The binder covers a helical surface formed by the two arms of a coiled-coil hairpin, where small and hydrophobic side chains lie among long polar and charged ones. The target is a CT398-like coiled coil hairpin domain-containing protein from Brevibacterium, possibly a single domain of it.

Target sequence: MTANTTILSTDEQQALNDWIETAAASRKTEHEAKQTELIARLRQLAGEHQATAAMLKELEAAQAGYRKQAAEIDADVEARSTRIEQMRDALNSGEGLTSRDLVALQSDIDTAIAAKGERENDQLEVMGEIDDLTERISTVTEDLNQIAATGKQLQAERAERAAELQSRSEELAAKRQQIASQLPGPIGSRLMQAFAAGQPTAAHVSAGSCGSCGSQISAMTIDRLGASGSGATADCDECGALLLHA

The starting design, a 66-residue minibinder: MYKEMTKEEIVEYLIKAFKEIKEEYGSDKALDKFLEFLSEFFEDDENLAWYYLFAVIVNSDEDEFN

Modelled complex:
């Protein structure tokens, strides 16, 4: 009893070859549409952005601390200036003061002026720290803006690539339909249904193996294909792909 | 609406919004639609939109954002 094997005409064999190539291109396009590498770069940028934002927050907190300290020093310098002015007024008036009192008051004024000068040096040091932090904050803020701009550029590239891949996918789908229509009705329908289900559709036999899943094809199946002649087909026992003997 | 929310509340809300967008539009269009949502949510403030996009990415599971 002879098993029935579908024998494809020369034109149908070419259509099946075209299908294998077009289906492979379709699967490649589906894989490329995920853009996994670009999404990973976006995740990396997100990590960099959050780390840089945390640094900015620390710098701003440090600067706020120095601004508070500067305000305290400013108030102290002003209080010392007021006290020196009071002592100078008392010296100039001379009320209730002996010559010895005036000499002592002048010495106290000189001491207070020197102490104020030391505080003014502290004031300059804190102002320097604020200025240094202002520059660092500006640099880190620009870094944040640049990371965001890079993210925007990556997203634009992703969106453009997605549109290109969508157009290619539609073109390949139309080509699959056209090719399937050149095959015997049951085979064309089978290939379209298997493709839609994400399953293997068709493959060549390569060195005794299924071109789709790599499984070795039984010697019985290879012998049956050879005995049936040019255009003979069979099914892969492992994945169900339609096999064409080269 | 975001002005009355903490950063943590905003991130949690936006993670949920991304999941809903992903369910509605599919994984291949979700990011485009989410960026449109963020623009509206932050009243066209691009700096806020990208700040929180990055925060959502960092705080989301890899499966949720892919």
């Amino acid at each position: 009893m002879t098993a029935n094997t579908t024998i494809l005409s020369t034109d149908e064999q070419q259509a099946l070859n075209d299908w294998i190539e077009t289906a492979a291109a379709s699967r490649k396009t589906e894989h490329e549409a995920k853009q996994t590498e670009l999404i990973a770069r976006l995740r990396q940028l997100a990590g960099e952005h959050q780390a840089t934002a945390a640094m900015l927050k620390e710098l701003e907190a440090a600067q706020a601390g120095y601004r508070k300290q500067a305000a305290e020093i400013d108030a102290d310098v002003e209080a010392r200036s007021t006290r020196i002015e009071q002592m100078r007024d008392a010296l100039n008036s001379g009320e209730g003061l002996t010559s010895r009192d005036l000499v002592a008051l002048q010495s106290d004024i000189d001491t207070a002026i020197a102490a104020k000068g030391e505080r003014e040096n502290d004031q300059l040091e804190v102002m320097g720290e604020i200025d240094d932090l202002t520059e660092r904050i500006s640099t880190v803020t620009e870094d944040l803006n640049q990371i965001a701009a890079t993210g925007k550029q990556l997203q634009a590239e992703r969106a453009e690539r997605a549109a290109e891949l969508q157009s290619r996918s539609e073109e390949l789908a139309a080509k699959r339909q056209q090719i399937a229509s050149q095959l015997p009705g049951p085979i064309g329908s089978r290939l379209m249904q298997a493709f839609a289900a994400g399953q293997p559709t068709a493959a060549h036999v390569s060195a005794g193996s299924c071109g789709s899943c790599g499984s070795q094809i039984s010697a019985m199946t290879i012998d049956r294909l050879g005995a049936s002649g040019s255009g003979a087909t069979a099914d892969c026992d492992e994945c169900g792909a339609l096999l064409l003997h080269a | 609406m975001y002005k009355e929310m903490t950063k943590e509340e905003i991130v949690e809300y936006l993670i949920k919004a991304f999941k809903e967008i992903k369910e509605e539009y599919g994984s291949d269009k979700a990011l485009d639609k989410f960026l449109e949502f963020l623009s509206e949510f932050f009243e066209d403030d691009e700096n806020l939109a990208w700040y929180y996009l990055f925060a959502v990415i960092v705080n989301s599971d890899e499966d949720e954002f892919n």

The binder's third helix spans both arms, from target R43 to Q50 on one and I147 to Q155 on the other, while its second helix meets target Q155 and R158. All structures and changes in binding here come from computation, not experiment.

## Leucine at 54

Q: What does the binder edit F54->L do to the starting design?

A: The predicted effect is strongly negative. F54, in the third helix, rests against target L45, A46, H49, I147 and A148, whereas the leucine design cannot be placed reliably. Leucine is also hydrophobic, but probably lacks the reach and flat shape to bridge both arms.

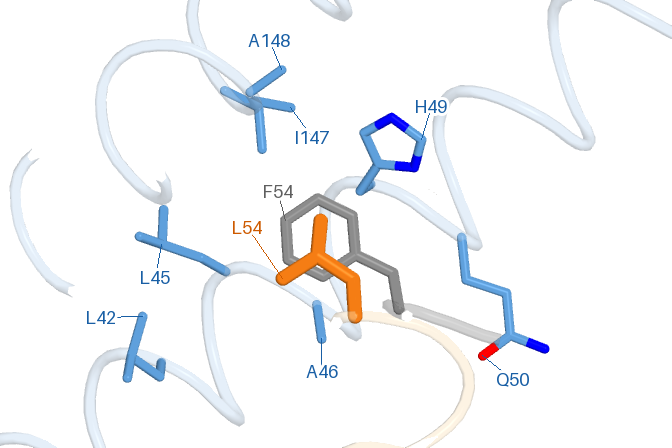
F54->L near target A46, H49 and A148, with the old side chain gray, the new one orange and target residues blue. The close-ups each come from a single predicted structure, whose polar contacts are dashed; the text follows the consensus of the predictions, so the two can differ.

## Valine at 65

Q: How does F65->V, in the binder's tail, fare?

A: It ranks worse. F65 only grazes target R43, yet with valine the binder's position becomes uncertain. So light a contact does not readily explain the loss.

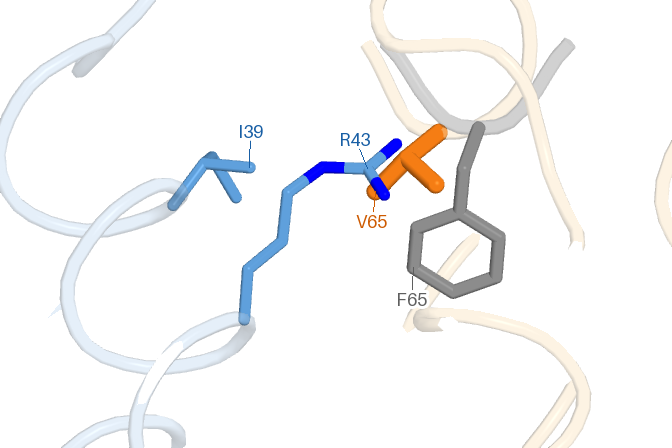
F65->V beside target I39 and R43.

## Leucine at 58

Q: What follows from V58->L in the third helix?

A: The modelled interface improves, and this design becomes the current lead. Valine lies against target A46 and Q50, and leucine against G47 and Q50. The longer side chain may use the room left by glycine. Elsewhere, binder K7 gains a hydrogen bond to target Q50, while binder F54 loses touch with target I147.

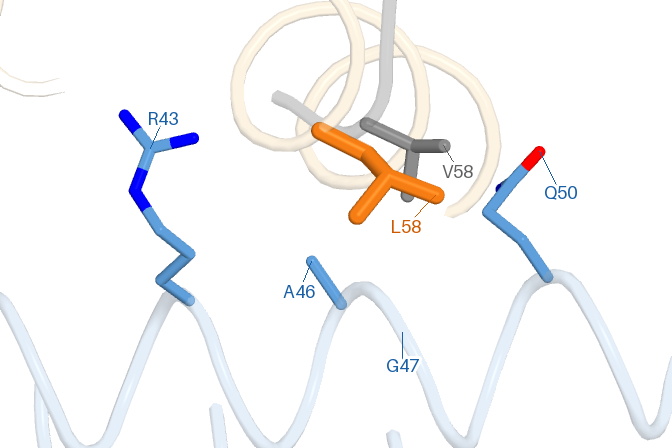
V58->L among target A46, G47 and Q50.

## Tyrosine at 62

Q: What happens with E62->Y in the tail?

A: The design ranks far worse than the current lead. Binder E62 lies against target R43, and the tyrosine design finds no dependable placement. A negative charge may suit the arginine's surroundings, although no salt bridge is modelled.

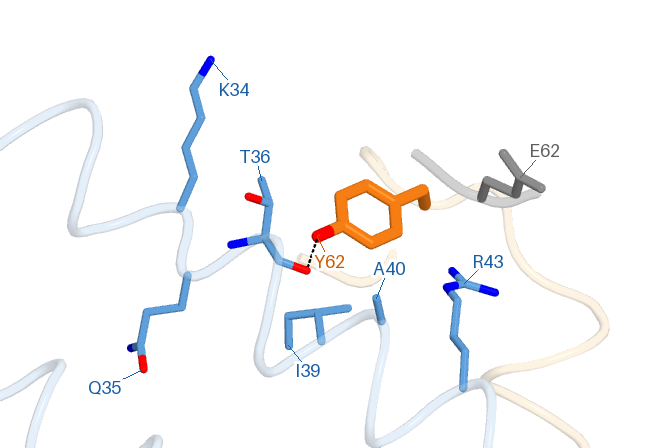
E62->Y near target T36, I39 and R43.

## Positions 28 and 65

Q: What comes of combining D28->E with F65->M?

A: The pair is predicted to be strongly deleterious. In the current lead, D28 in the second helix brushes target R158 and Q166, and F65 brushes target I39. The edited binder has no well-defined position, and neither edit can be singled out.

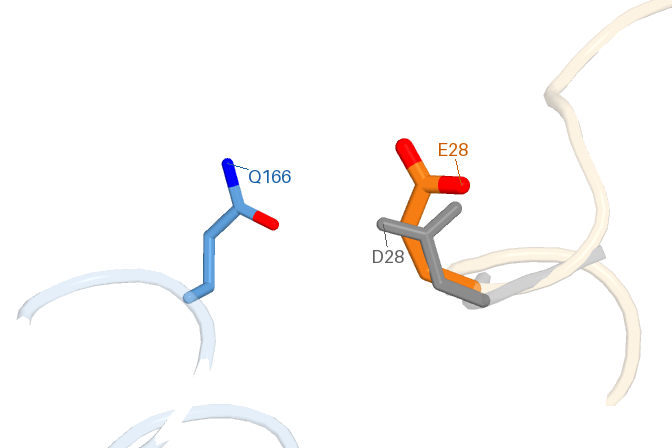
D28->E beside target Q166, with the variant laid onto the earlier pose.

## Tyrosine at 61

Q: How does the tail respond to D61->Y?

A: The modelled interface deteriorates sharply. Binder D61 makes only glancing contact with target R43, and tyrosine leaves the complex uncertain. As at 62, lost charge or added bulk near the arginine could be responsible.

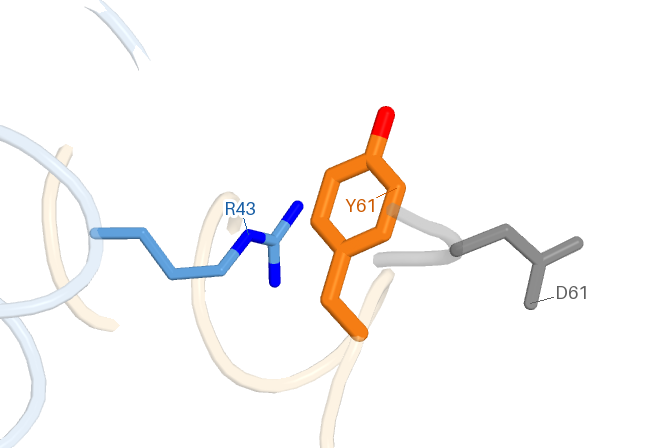
D61->Y beside target R43, with the variant laid onto the earlier pose.

## Tryptophan at 55

Q: What is the effect of A55->W in the third helix?

A: The predicted effect is negative, and large. Binder A55 just reaches target Q50, while the tryptophan design has no trustworthy placement. The big ring may crowd a spot that accommodates a methyl group.

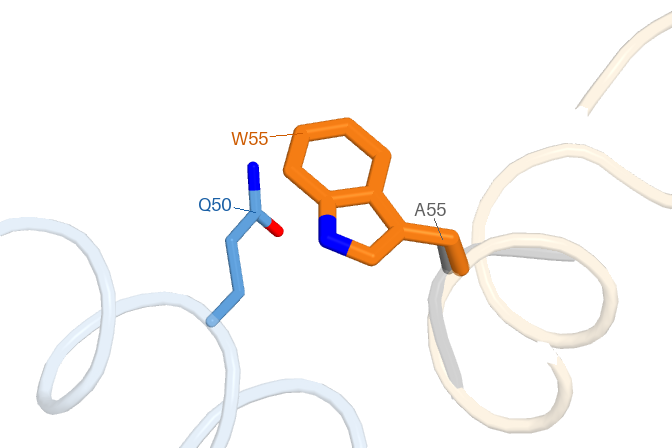
A55->W next to target Q50.

## Phenylalanine at 53

Q: What about L53->F, in the same helix?

A: It is predicted to be beneficial and joins L58 in the current lead. Leucine has no consistent target contact, but phenylalanine reaches target Q155, plausibly offering a broad face to the glutamine.

Other contacts shift as well. Binder F54 gains target G151 and loses L45, and binder F65 settles against target I39. Binder L31 leaves target Q155, and binder W50 leaves target G151.

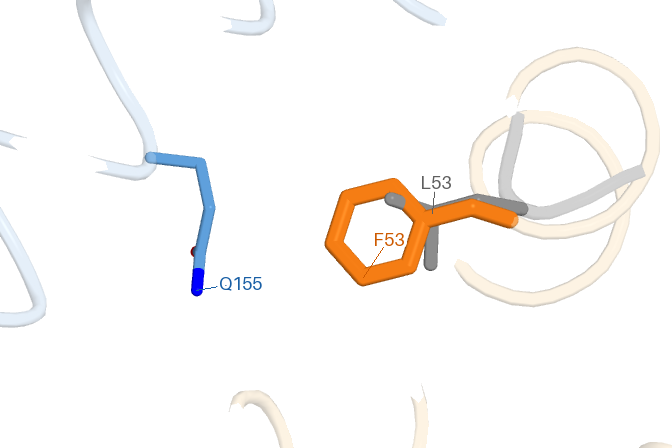
L53->F next to target Q155.

## Valine at 62

Q: How does E62->V compare with the current lead?

A: It ranks far worse. Binder E62 now only skims target T36 and R43, and valine keeps no regular contact. Since both a small and a large uncharged replacement fare badly, the charge seems a likelier explanation than size.

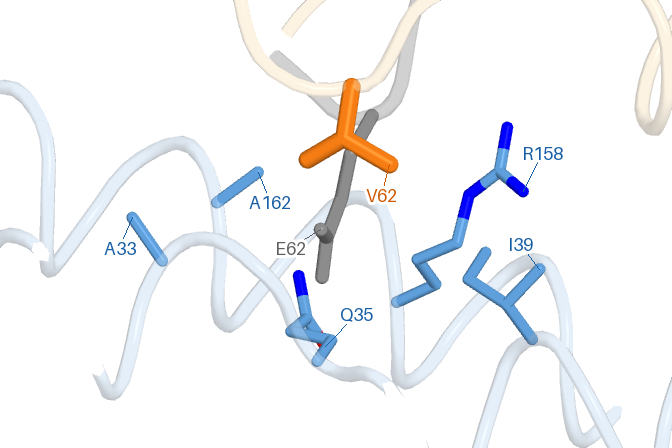
E62->V with target A33, I39 and R158, the old binder laid onto the new pose.

## Positions 53 and 54

Q: What do F53->Y and F54->M do together?

A: The modelled interface deteriorates greatly. Binder F53 sits against target Q155, and F54 against target A46, H49, A148 and G151. With an added hydroxyl at one position and a flexible chain replacing the other ring, no reliable complex emerges. Either edit, or both, could be the cause.

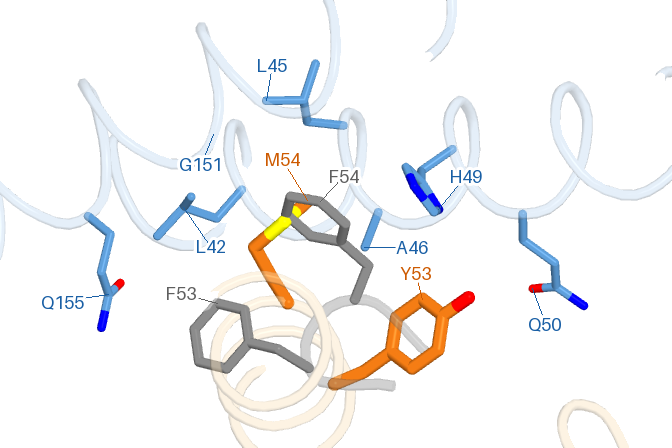
F53->Y and F54->M near target A46, H49, G151 and Q155.

## Tryptophan at 54

Q: Where does F54->W leave the design?

A: It ranks worse, and the binder adopts a different pose. Tryptophan keeps phenylalanine's contacts with target A46 and G151, but trades H49 and A148 for L42 and L45. Taken with the leucine result, this suggests that the site favors phenylalanine's particular size and shape.

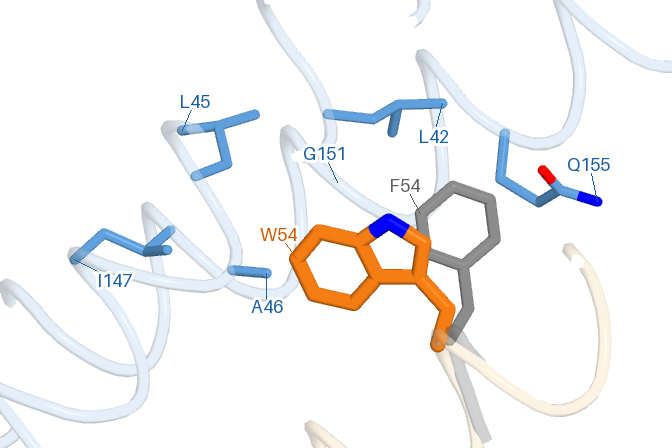
F54->W among target L42, L45, A46 and G151, with the old binder laid onto the new pose.

## Positions 35 and 58

Q: How do L35->Y and L58->T fare as a pair?

A: Their predicted effect is strongly negative. Binder L35, in the second helix, leans on target Q155, and L58 on target G47 and Q50. The new design cannot be positioned with confidence. Tyrosine might crowd the interface, and threonine is short and less suited to helices, but their effects cannot be separated.

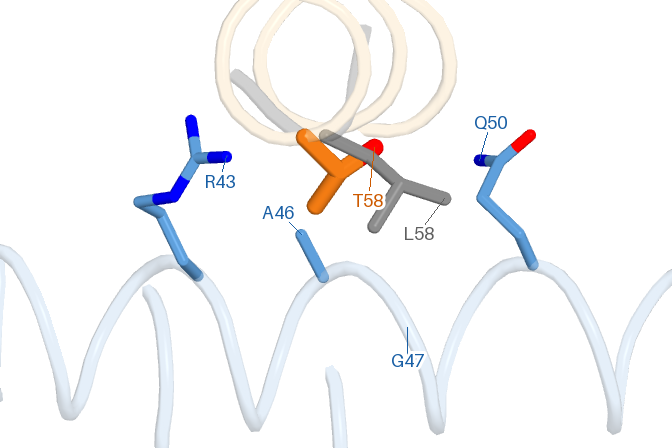
L58->T near target G47 and Q50, with the variant laid onto the earlier pose.

## Positions 31 and 55

Q: What results from L31->F with A55->K?

A: The combination is predicted to be highly deleterious. Binder L31, in the second helix, lies along target R158, and A55 lightly meets target Q50. Afterwards the placement is unresolved. Both edits add bulk, so crowding is possible at either site.

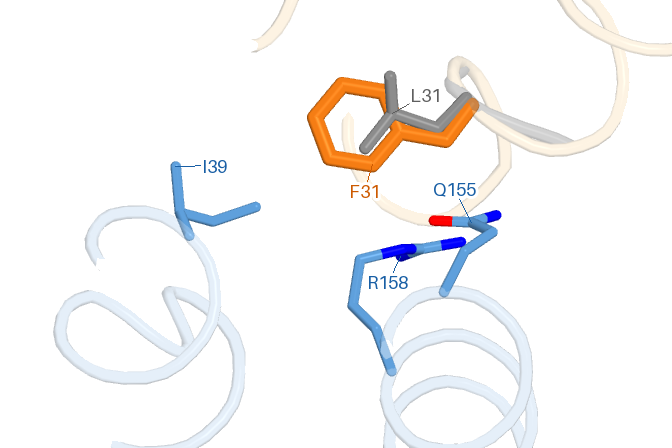
L31->F near target Q155 and R158, with the variant laid onto the earlier pose.

## Glutamine at 28, glutamate at 58

Q: What happens when D28->Q accompanies L58->E?

A: The design ranks better and becomes the current lead, keeping F53. Binder D28 grazes target R158, A162 and Q166, whereas glutamine rests against target A33 on the other arm. Glutamate at 58 retains leucine's contacts with target G47 and Q50 and adds A46. Its methylene groups may cover these small residues while its charge stays exposed to water. The gain belongs to the pair.

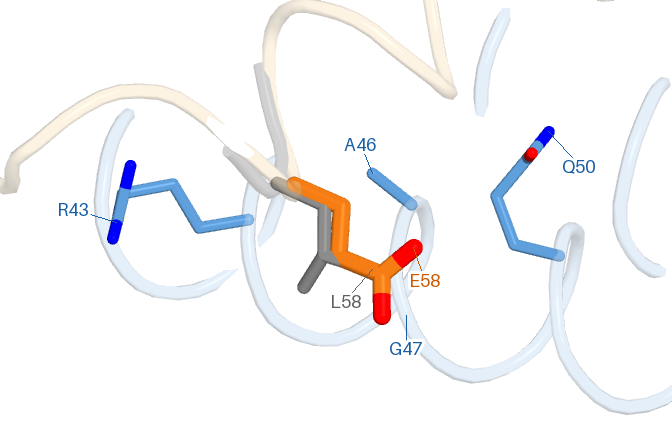
L58->E among target A46, G47 and Q50.

## Lysine at 28, leucine at 58

Q: What happens when Q28->K accompanies E58->L?

A: The predicted effect is markedly negative. Binder residue 28 leaves target A33 to touch and hydrogen-bond with Q166. Leucine at 58 keeps target G47 and Q50 but gives up A46, and binder W50 regains target G151.

Leucine served in earlier leads, which casts suspicion on the lysine, perhaps because its charge is unwelcome near target R158. That remains an inference, but a new hydrogen bond clearly does not guarantee a better ranking.

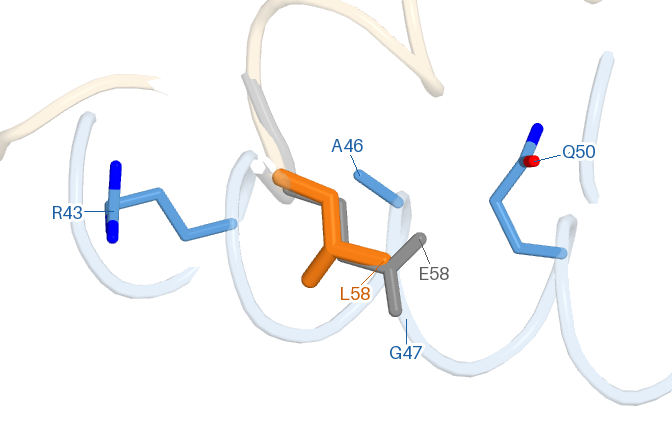
E58->L among target A46, G47 and Q50.

## What the target wants

The best design overall carries D28->Q, L53->F and V58->E, the last by way of leucine. It ranks far better than the start, and its interface is predicted with confidence.

Its sequence: MYKEMTKEEIVEYLIKAFKEIKEEYGSQKALDKFLEFLSEFFEDDENLAWYYFFAVIENSDEDEFN

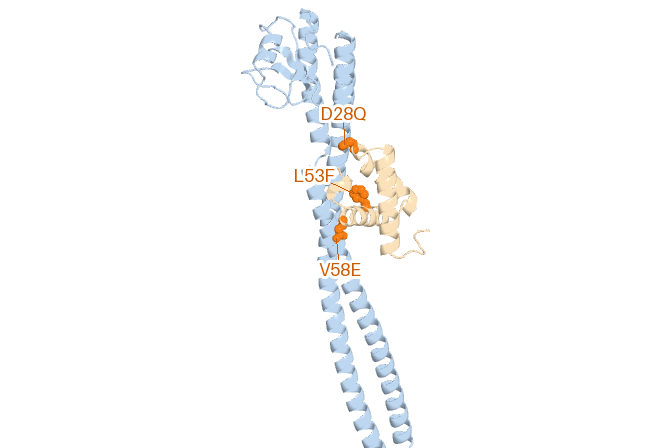
The final complex, with the target pale blue, the binder pale orange and the side chains that differ from the start as orange spheres.

The predictions favor an aromatic center on the binder's third helix: phenylalanine at 54, bridging the arms from target A46 and H49 to A148 and G151, and phenylalanine at 53 against target Q155. At 58 they favor more reach than valine offers, either leucine or, together with glutamine at 28, glutamate.

Around this center, binder W50 meets target K152 and Q155, Y51 meets target H49, and I57 covers target L42, R43 and A46. Binder E46 and D32 form salt bridges with target K152 and R158 respectively, and binder K7 hydrogen-bonds to target Q50. None of these was edited, so their support comes from modelled contacts alone. The leucines at 31 and 35 were replaced only in pairs with other edits, both unfavorable.

The predictions also favor keeping binder A55 small, the tail's D61 and E62 acidic, and F65 aromatic beside target I39 and R43. They argue against shrinking or enlarging the side chain at 54, more tentatively against lysine at 28, and against assuming that a residue with little contact is free to change.